Student: The target is an HTH gntR-type domain-containing protein from Thermoanaerobaculum, and the design is a 64-residue minibinder.

Target sequence: MNLNLDPTDPTPLWSQLAQRLRELVATGRLAPGDPVPSVRVLARQLTLNPATVSKALQALVAEGVFTVRRGEGTFVAPDPPRMSDQQRRQALAKAAFGYAVQARTLRASLGEAQDALAQQWAQLDQNRGEP

Starting design: SLEFEMTLEELESFKKFDKAVYATDENEAELDRIFSDAMEAHKAGDEEAFNAAMEELDEFLERN

In silico complex, binder last:
Amino acid sequence: MNLNLDPTDPTPLWSQLAQRLRELVATGRLAPGDPVPSVRVLARQLTLNPATVSKALQALVAEGVFTVRRGEGTFVAPDPPRMSDQQRRQALAKAAFGYAVQARTLRASLGEAQDALAQQWAQLDQNRGEP
Amino acid sequence: SLEFEMTLEELESFKKFDKAVYATDENEAELDRIFSDAMEAHKAGDEEAFNAAMEELDEFLERN
Repeated sequence: MNLNLDPTDPTPLWSQLAQRLRELVATGRLAPGDPVPSVRVLARQLTLNPATVSKALQALVAEGVFTVRRGEGTFVAPDPPRMSDQQRRQALAKAAFGYAVQARTLRASLGEAQDALAQQWAQLDQNRGEP
Repeated sequence: SLEFEMTLEELESFKKFDKAVYATDENEAELDRIFSDAMEAHKAGDEEAFNAAMEELDEFLERN
């Protein structure tokens, strides 16, 4: 799992992690009811101190993004908070700019870049629909 | 290990959260014993014993 955490950023790592997980939920990459790995499993996957991961998960539970089902684990909440329309547009524009820069570096035409994106979008729908 | 580098306060907070998430009436004693072993090893500075207790936690979580 790669969440692009930056230890040199003045934002604490736990806050960065919480934000990345919040973004995964908001974009549907983690769907309502999906299981969230334990603190230890996430800490290993991310090579982070478990205290960092624990604090991020506790914050997301407190915000209603994740919920605890006792004895079963932590799960994405059934109705997690949503981004505002402005936040959503800004996040999308930021991601699109990064993709556009990479595509132009590869000398892709706009059409090629659009086709590649559409193919990956379709792949996400296919993978998302499977257990 | 990164886990052993936690302060005692951080380890206690981690324990409290994992117990809230995974403990049941039937397994609470086993989970309490595992965390007790980890806490005692940490207090003693015994990283090998601490890591063994944390591996036991993994096995516990995989069973439950």

How does the binder sit on its target?

Tutor: Every structure and outcome here is a model's prediction, plausible but untested by experiment. The binder's opening loop lays L2 against target T47 and L48, pairs E3 with target R40, and rests M6 on target P50 and A51. Along helix 1, F14 and F17 meet target V39, while V21 and Y22 reach target G73. The next loop holds target R70, and helix 3 brings D58 to target R40 and R44. Each design is compared with the parent sequence, the best one so far, and all mutations are in the binder.

Student: What does D18N do in helix 1?

Tutor: The modelled interface deteriorates sharply. D18 only grazes target V39, yet with asparagine the binder cannot be placed reliably. That faint contact doesn't explain the loss. Asparagine is similar in size but neutral, so the negative charge may matter.

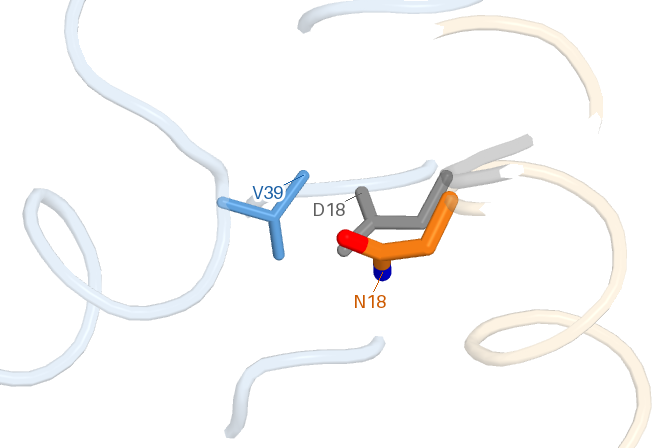
D18N beside target V39, with the old side chain in gray, the new one in orange and target residues in blue. Here and below, any dashes link polar atoms that lie close in one sampled model; the description keeps to bonds found in a majority of the models.

Student: How about L2F, T24Y and M54S together?

Tutor: They cause a large deterioration, leaving no dependable pose. In the parent sequence, L2 lies against target T47 and L48, loop residue T24 skims target R70 and G71, and M54 in helix 3 meets target R40 through packing and a backbone hydrogen bond. Either added ring or the loss of methionine could be responsible.

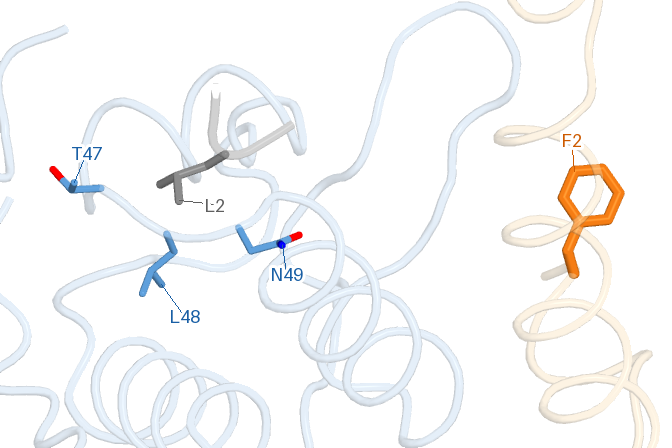
L2F overlaid on the parent's pose, with target T47, L48 and N49.

Student: And F14Y, in helix 1?

Tutor: The modelled interface improves, and this design becomes the parent sequence. Tyrosine keeps the ring against target V39 and also reaches target S54. The gain plausibly comes from extending the contact toward a polar neighbour while still covering the valine.

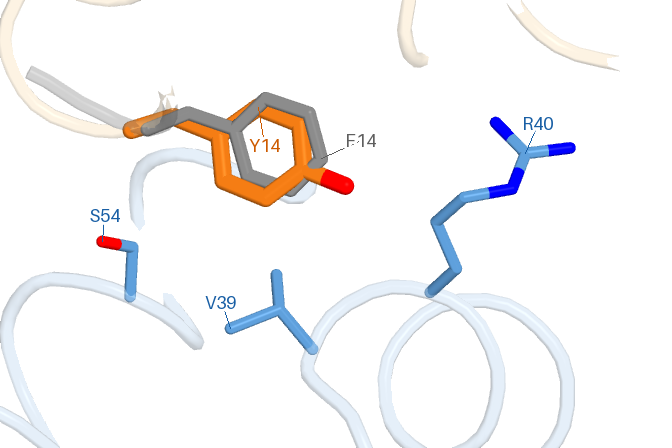
F14Y with target V39, R40 and S54.

Student: What happens with L2D and D58S?

Tutor: The modelled interface deteriorates badly. Binder position 2 trades its packing against target T47 and L48 for a backbone hydrogen bond to target N49. Binder S58 touches and hydrogen-bonds to target R40, but a neutral serine cannot keep the salt bridges to target R40 and R44. A new bridge from binder E55 to target R40 apparently fails to compensate, though neither mutation can be singled out.

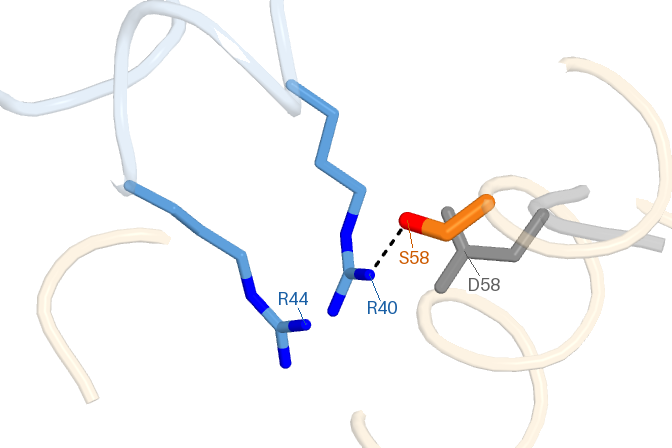
D58S with target R40 and R44.

Student: What about L2K, K19Y and A20L?

Tutor: Here too the deterioration is large. Binder K2 only brushes target T47 and L48, where leucine sits snugly. In helix 1, position 19 has no lasting target contact either way, and position 20 stays at the fringe of target V68 and R70. Binder F17 gains contact with target V61, but the new side chains add little, and the blame can't be apportioned.

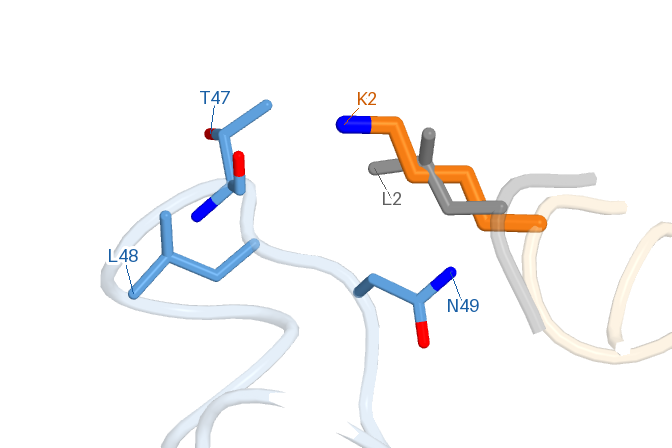
L2K with target T47, L48 and N49.

Student: How does E10T fare?

Tutor: The modelled interface deteriorates greatly. E10, in helix 1, rests against target A51, and the threonine design has no trustworthy placement. A short, beta-branched side chain may lack the reach, or may unsettle the helix.

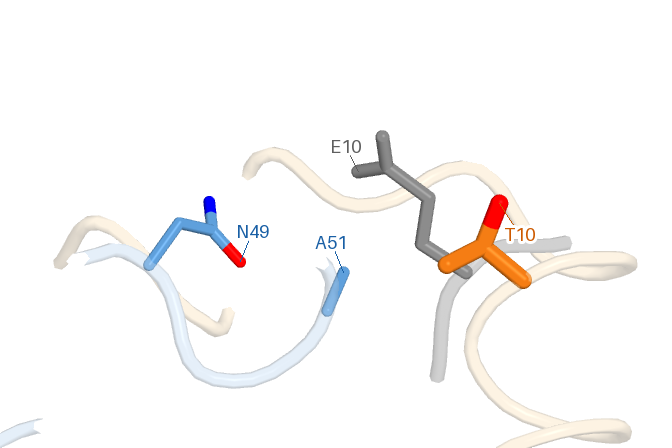
E10T with target N49 and A51.

Student: And F17T, further along that helix?

Tutor: It brings a steep deterioration. The phenylalanine covers target V39, L57 and Q58. Threonine still touches target Q58 and hydrogen-bonds to it and to target S54, but gives up the two hydrophobic partners, while binder Y14 loses target S54. New hydrogen bonds seem a poor exchange for a ring covering a nonpolar patch.

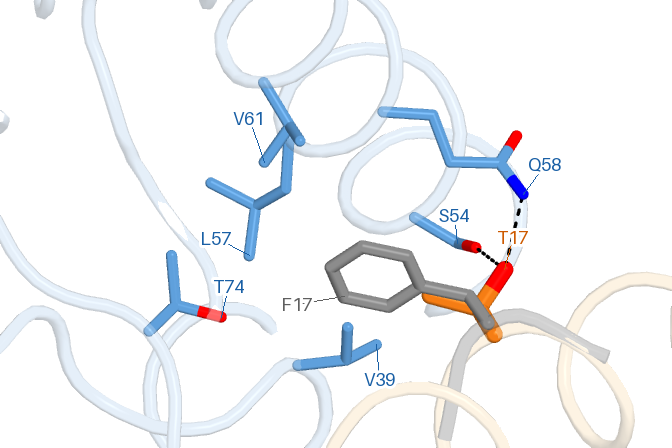
F17T with target V39, S54, L57, Q58, V61 and T74.

Student: What comes of M6W with M54I?

Tutor: The modelled interface deteriorates severely, and the binder's position becomes uncertain. Binder M6 normally lies on target P50 and A51, and binder M54 on target R40. Flexible methionine may fit where bulky tryptophan or branched isoleucine cannot, but this pair doesn't show which matters.

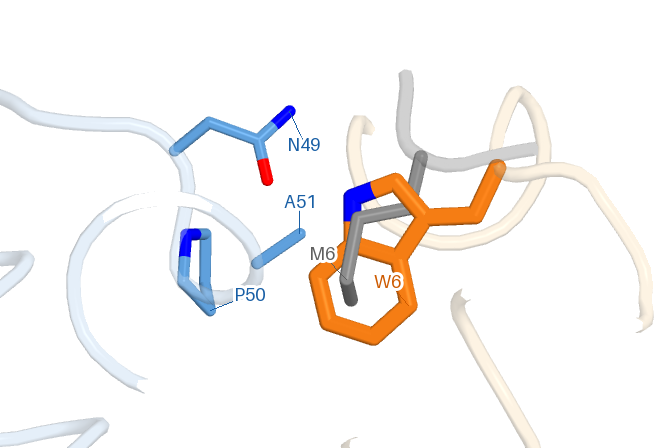
M6W with target N49, P50 and A51.

Student: Suppose the design has E5F, D18H and A20R?

Tutor: Then the modelled interface deteriorates, though less drastically. Binder loop position 5 loses its faint touch on target N49, H18 settles against target V39, and R20 merely skims target V61, V68 and R70. Elsewhere, target P50 gains binder L2 but loses binder M6, and binder Y14 leaves target S54. Those shifts could be the cost, as could a more positive binder facing an arginine-rich site.

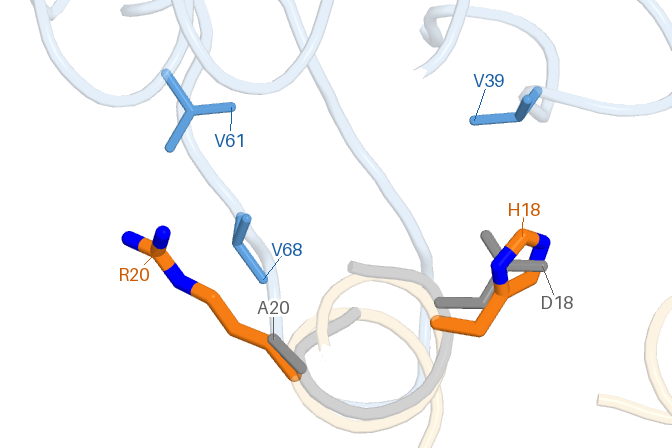
A20R and D18H with target V39, V61 and V68.

Student: What does M6Q do alone?

Tutor: The deterioration is large, and no reliable pose remains. Glutamine is about as long as methionine but ends in a polar amide. Target P50 and A51 offer a nonpolar surface, which probably suits the methionine better.

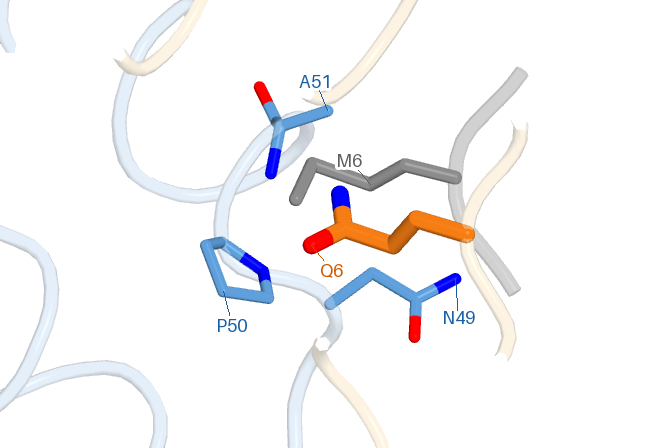
M6Q with target N49, P50 and A51.

Student: How about E5W, Y22R and N64E?

Tutor: The modelled interface deteriorates sharply, with the binder no longer clearly placed. In the parent sequence, loop residues E5 and N64 hardly reach target N49 and G71, respectively, whereas Y22 lies against target S38, E72 and G73. That makes Y22R the natural suspect, though this design doesn't isolate it.

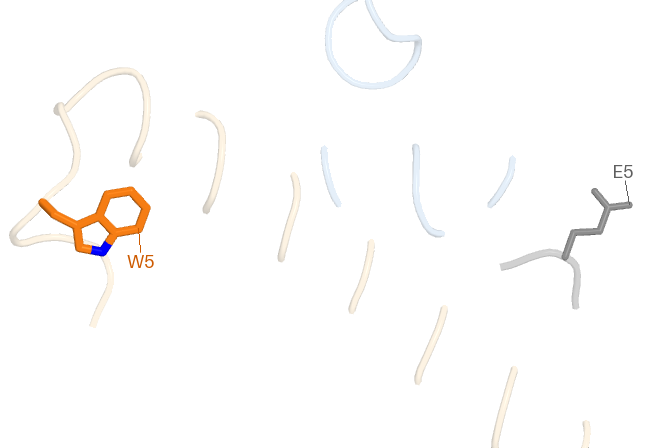
E5W overlaid on the parent's pose, with no target residue near enough to draw.

Student: And Y22R by itself?

Tutor: It is enough for a large deterioration, again without a settled pose. A flat ring at the end of helix 1 can lie close to the backbone around target G73. Flexible, charged arginine probably cannot reproduce that fit.

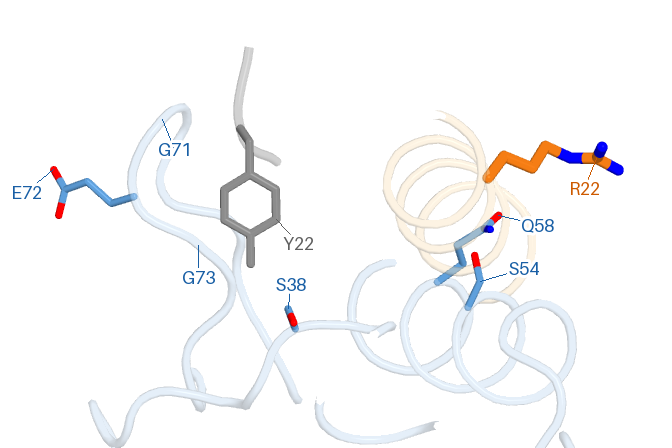
Y22R overlaid on the parent's pose, with target residues including S38, G71, E72 and G73.

Student: What about D18L?

Tutor: The modelled interface deteriorates heavily. Leucine might look a natural partner for target V39, which the aspartate scarcely reaches, but no credible pose emerges. Both asparagine and leucine remove the charge, which strengthens the inference that an acid is useful here.

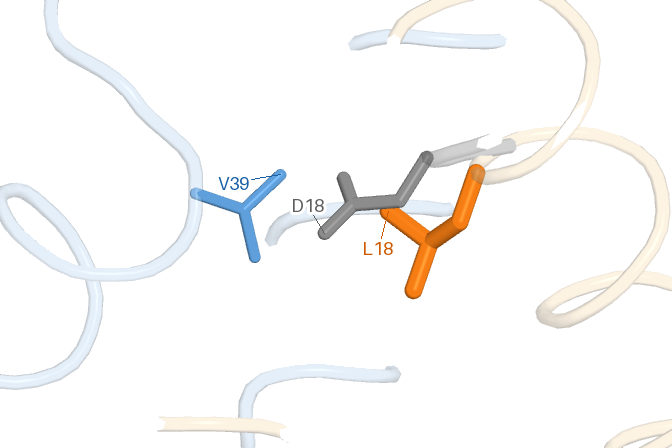
D18L with target V39.

Student: How does Y22F fare?

Tutor: It too gives a large deterioration and an uncertain pose. The ring that meets target S38, E72 and G73 is retained, so the hydroxyl appears to matter. It may suit this partly polar surface, but the contacts show no hydrogen bond to explain the effect.

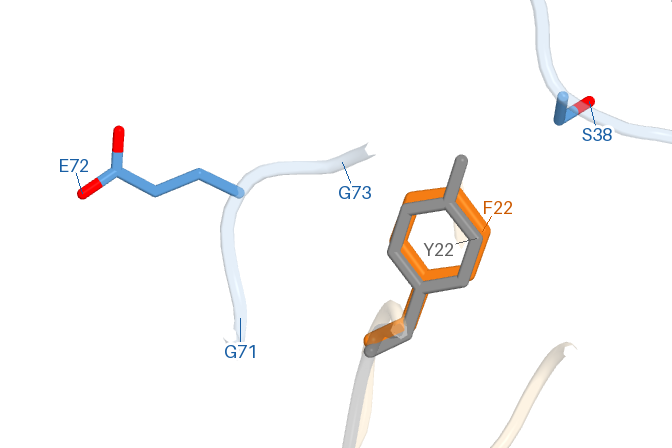
Y22F with target S38, G71, E72 and G73.

Student: What happens with L2K, E3D and D18E?

Tutor: The modelled interface improves, and all three join F14Y in the parent sequence. This time binder K2 lies against target T47 and L48 as leucine does, presumably using its hydrocarbon stem. Binder D3 keeps the salt bridge to target R40 but leaves target P50, which binder Y14 picks up in place of target S54. The longer E18 keeps its charge and now grazes target R40 as well as V39. No single mutation can take the credit.

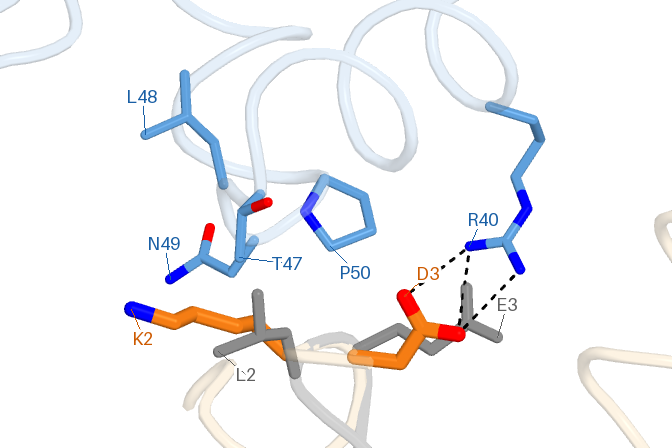
L2K and E3D with target R40, T47, L48, N49 and P50.

Student: And D25E, in the loop after helix 1?

Tutor: The modelled interface is essentially unchanged, so the parent sequence keeps D25. The aspartate forms a salt bridge with target R70, while glutamate finds no stable partner. That bridge seems to contribute little.

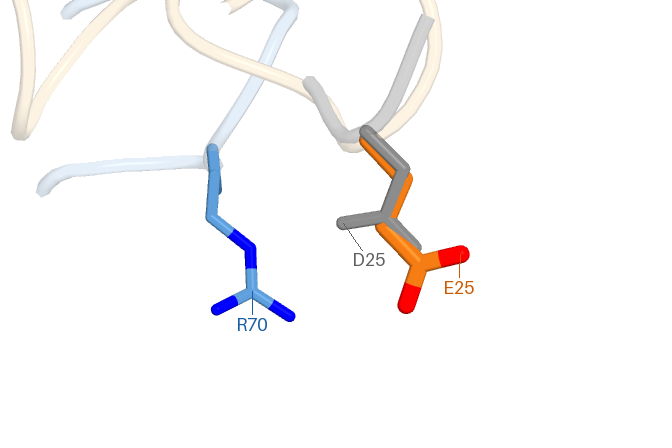
D25E with target R70.

Student: What do Y14F and L57Y do together?

Tutor: They improve the modelled interface, and both enter the parent sequence. Back as phenylalanine, binder position 14 keeps target V39 and P50 and adds target R40. In helix 3, Y57 presses against that same arginine, which leucine hardly reaches. Binder F17 also gains target V61, and binder E18 closes onto target V39. Aromatic rings pack well against arginine, which may explain the gain, though the two mutations' effects can't be separated.

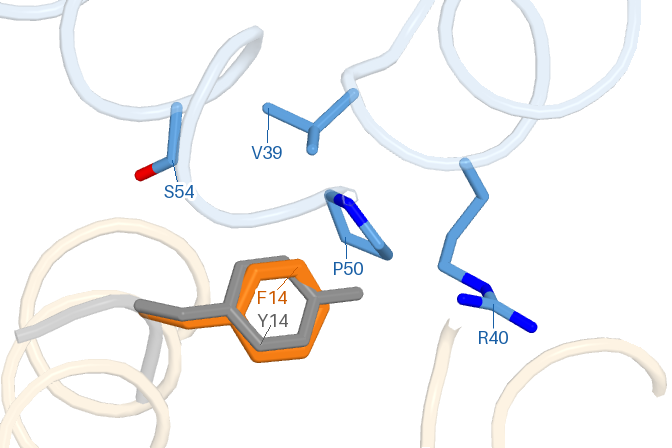
Y14F with target V39, R40, P50 and S54.

Student: How about E18T, Y22E and Y57L?

Tutor: The modelled interface deteriorates greatly, and the pose is unresolved. The mutations remove the acid beside target V39, the ring on target G73 and the ring on target R40. Earlier designs show binder positions 18 and 22 to be sensitive, so several losses may add up.

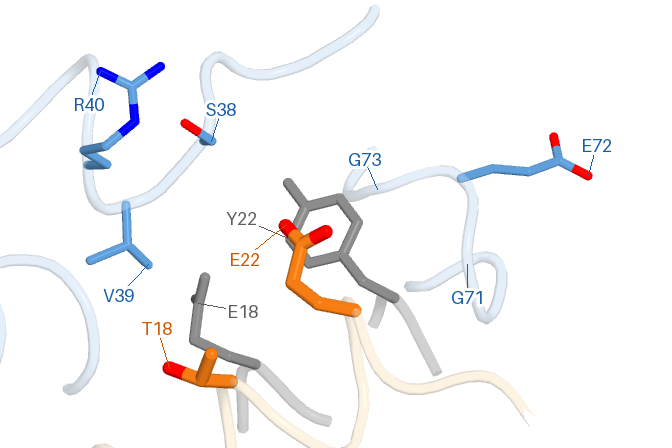
Y22E and E18T with target S38, V39, R40, G71, E72 and G73.

Student: And K2R, E5K and Y22R?

Tutor: A severe deterioration follows, with no convincing placement. In the parent sequence, K2 rests on target T47 and L48, E5 brushes target N49, and Y22 covers target G73. Y22R is damaging alone in an earlier parent and may suffice here, though the extra positive charge could also oppose the target's arginines.

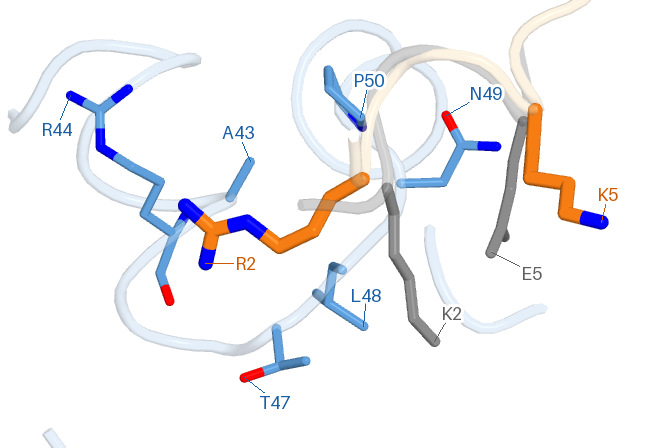
K2R and E5K overlaid on the parent's pose, with target A43, R44, T47, L48, N49 and P50.

Student: Which design comes out best overall?

Tutor: The one carrying L2K, E3D, D18E and L57Y, with position 14 back at its original phenylalanine. Its interface is confidently predicted and greatly improved over the start.

Final design: SKDFEMTLEELESFKKFEKAVYATDENEAELDRIFSDAMEAHKAGDEEAFNAAMEEYDEFLERN

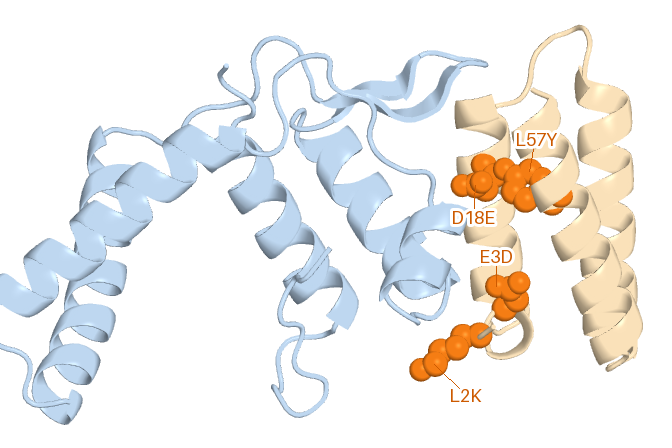
The final complex, with the target in pale blue, the binder in pale orange and side chains that differ from the start as orange spheres.

Student: So what does this target want from a binder?

Tutor: The predictions favor aromatic rings at binder positions 14 and 17 over target V39, with F17 extending to target L57, Q58 and V61. On one side, they favor methionine at binder position 6 against target P50 and A51, with binder E10 alongside. On the other, they favor tyrosine specifically at binder position 22, next to backbone hydrogen bonds from binder V21 and A23 to target G71 and R70.

Around target R40, they favor both acids and packing. Binder D3 and D58 supply salt bridges, the latter also to target R44, while binder F14, M54, Y57 and L61 surround the arginine. Binder position 18 appears to need an acid too. Binder position 2 can be leucine or lysine when it lies against target T47 and L48, and the salt bridge from binder D25 looks dispensable.

The predictions argue against neutralizing binder position 18, putting glutamine at 6 or threonine at 10, trading the ring at 17 for hydrogen bonds, or replacing Y22, even with phenylalanine.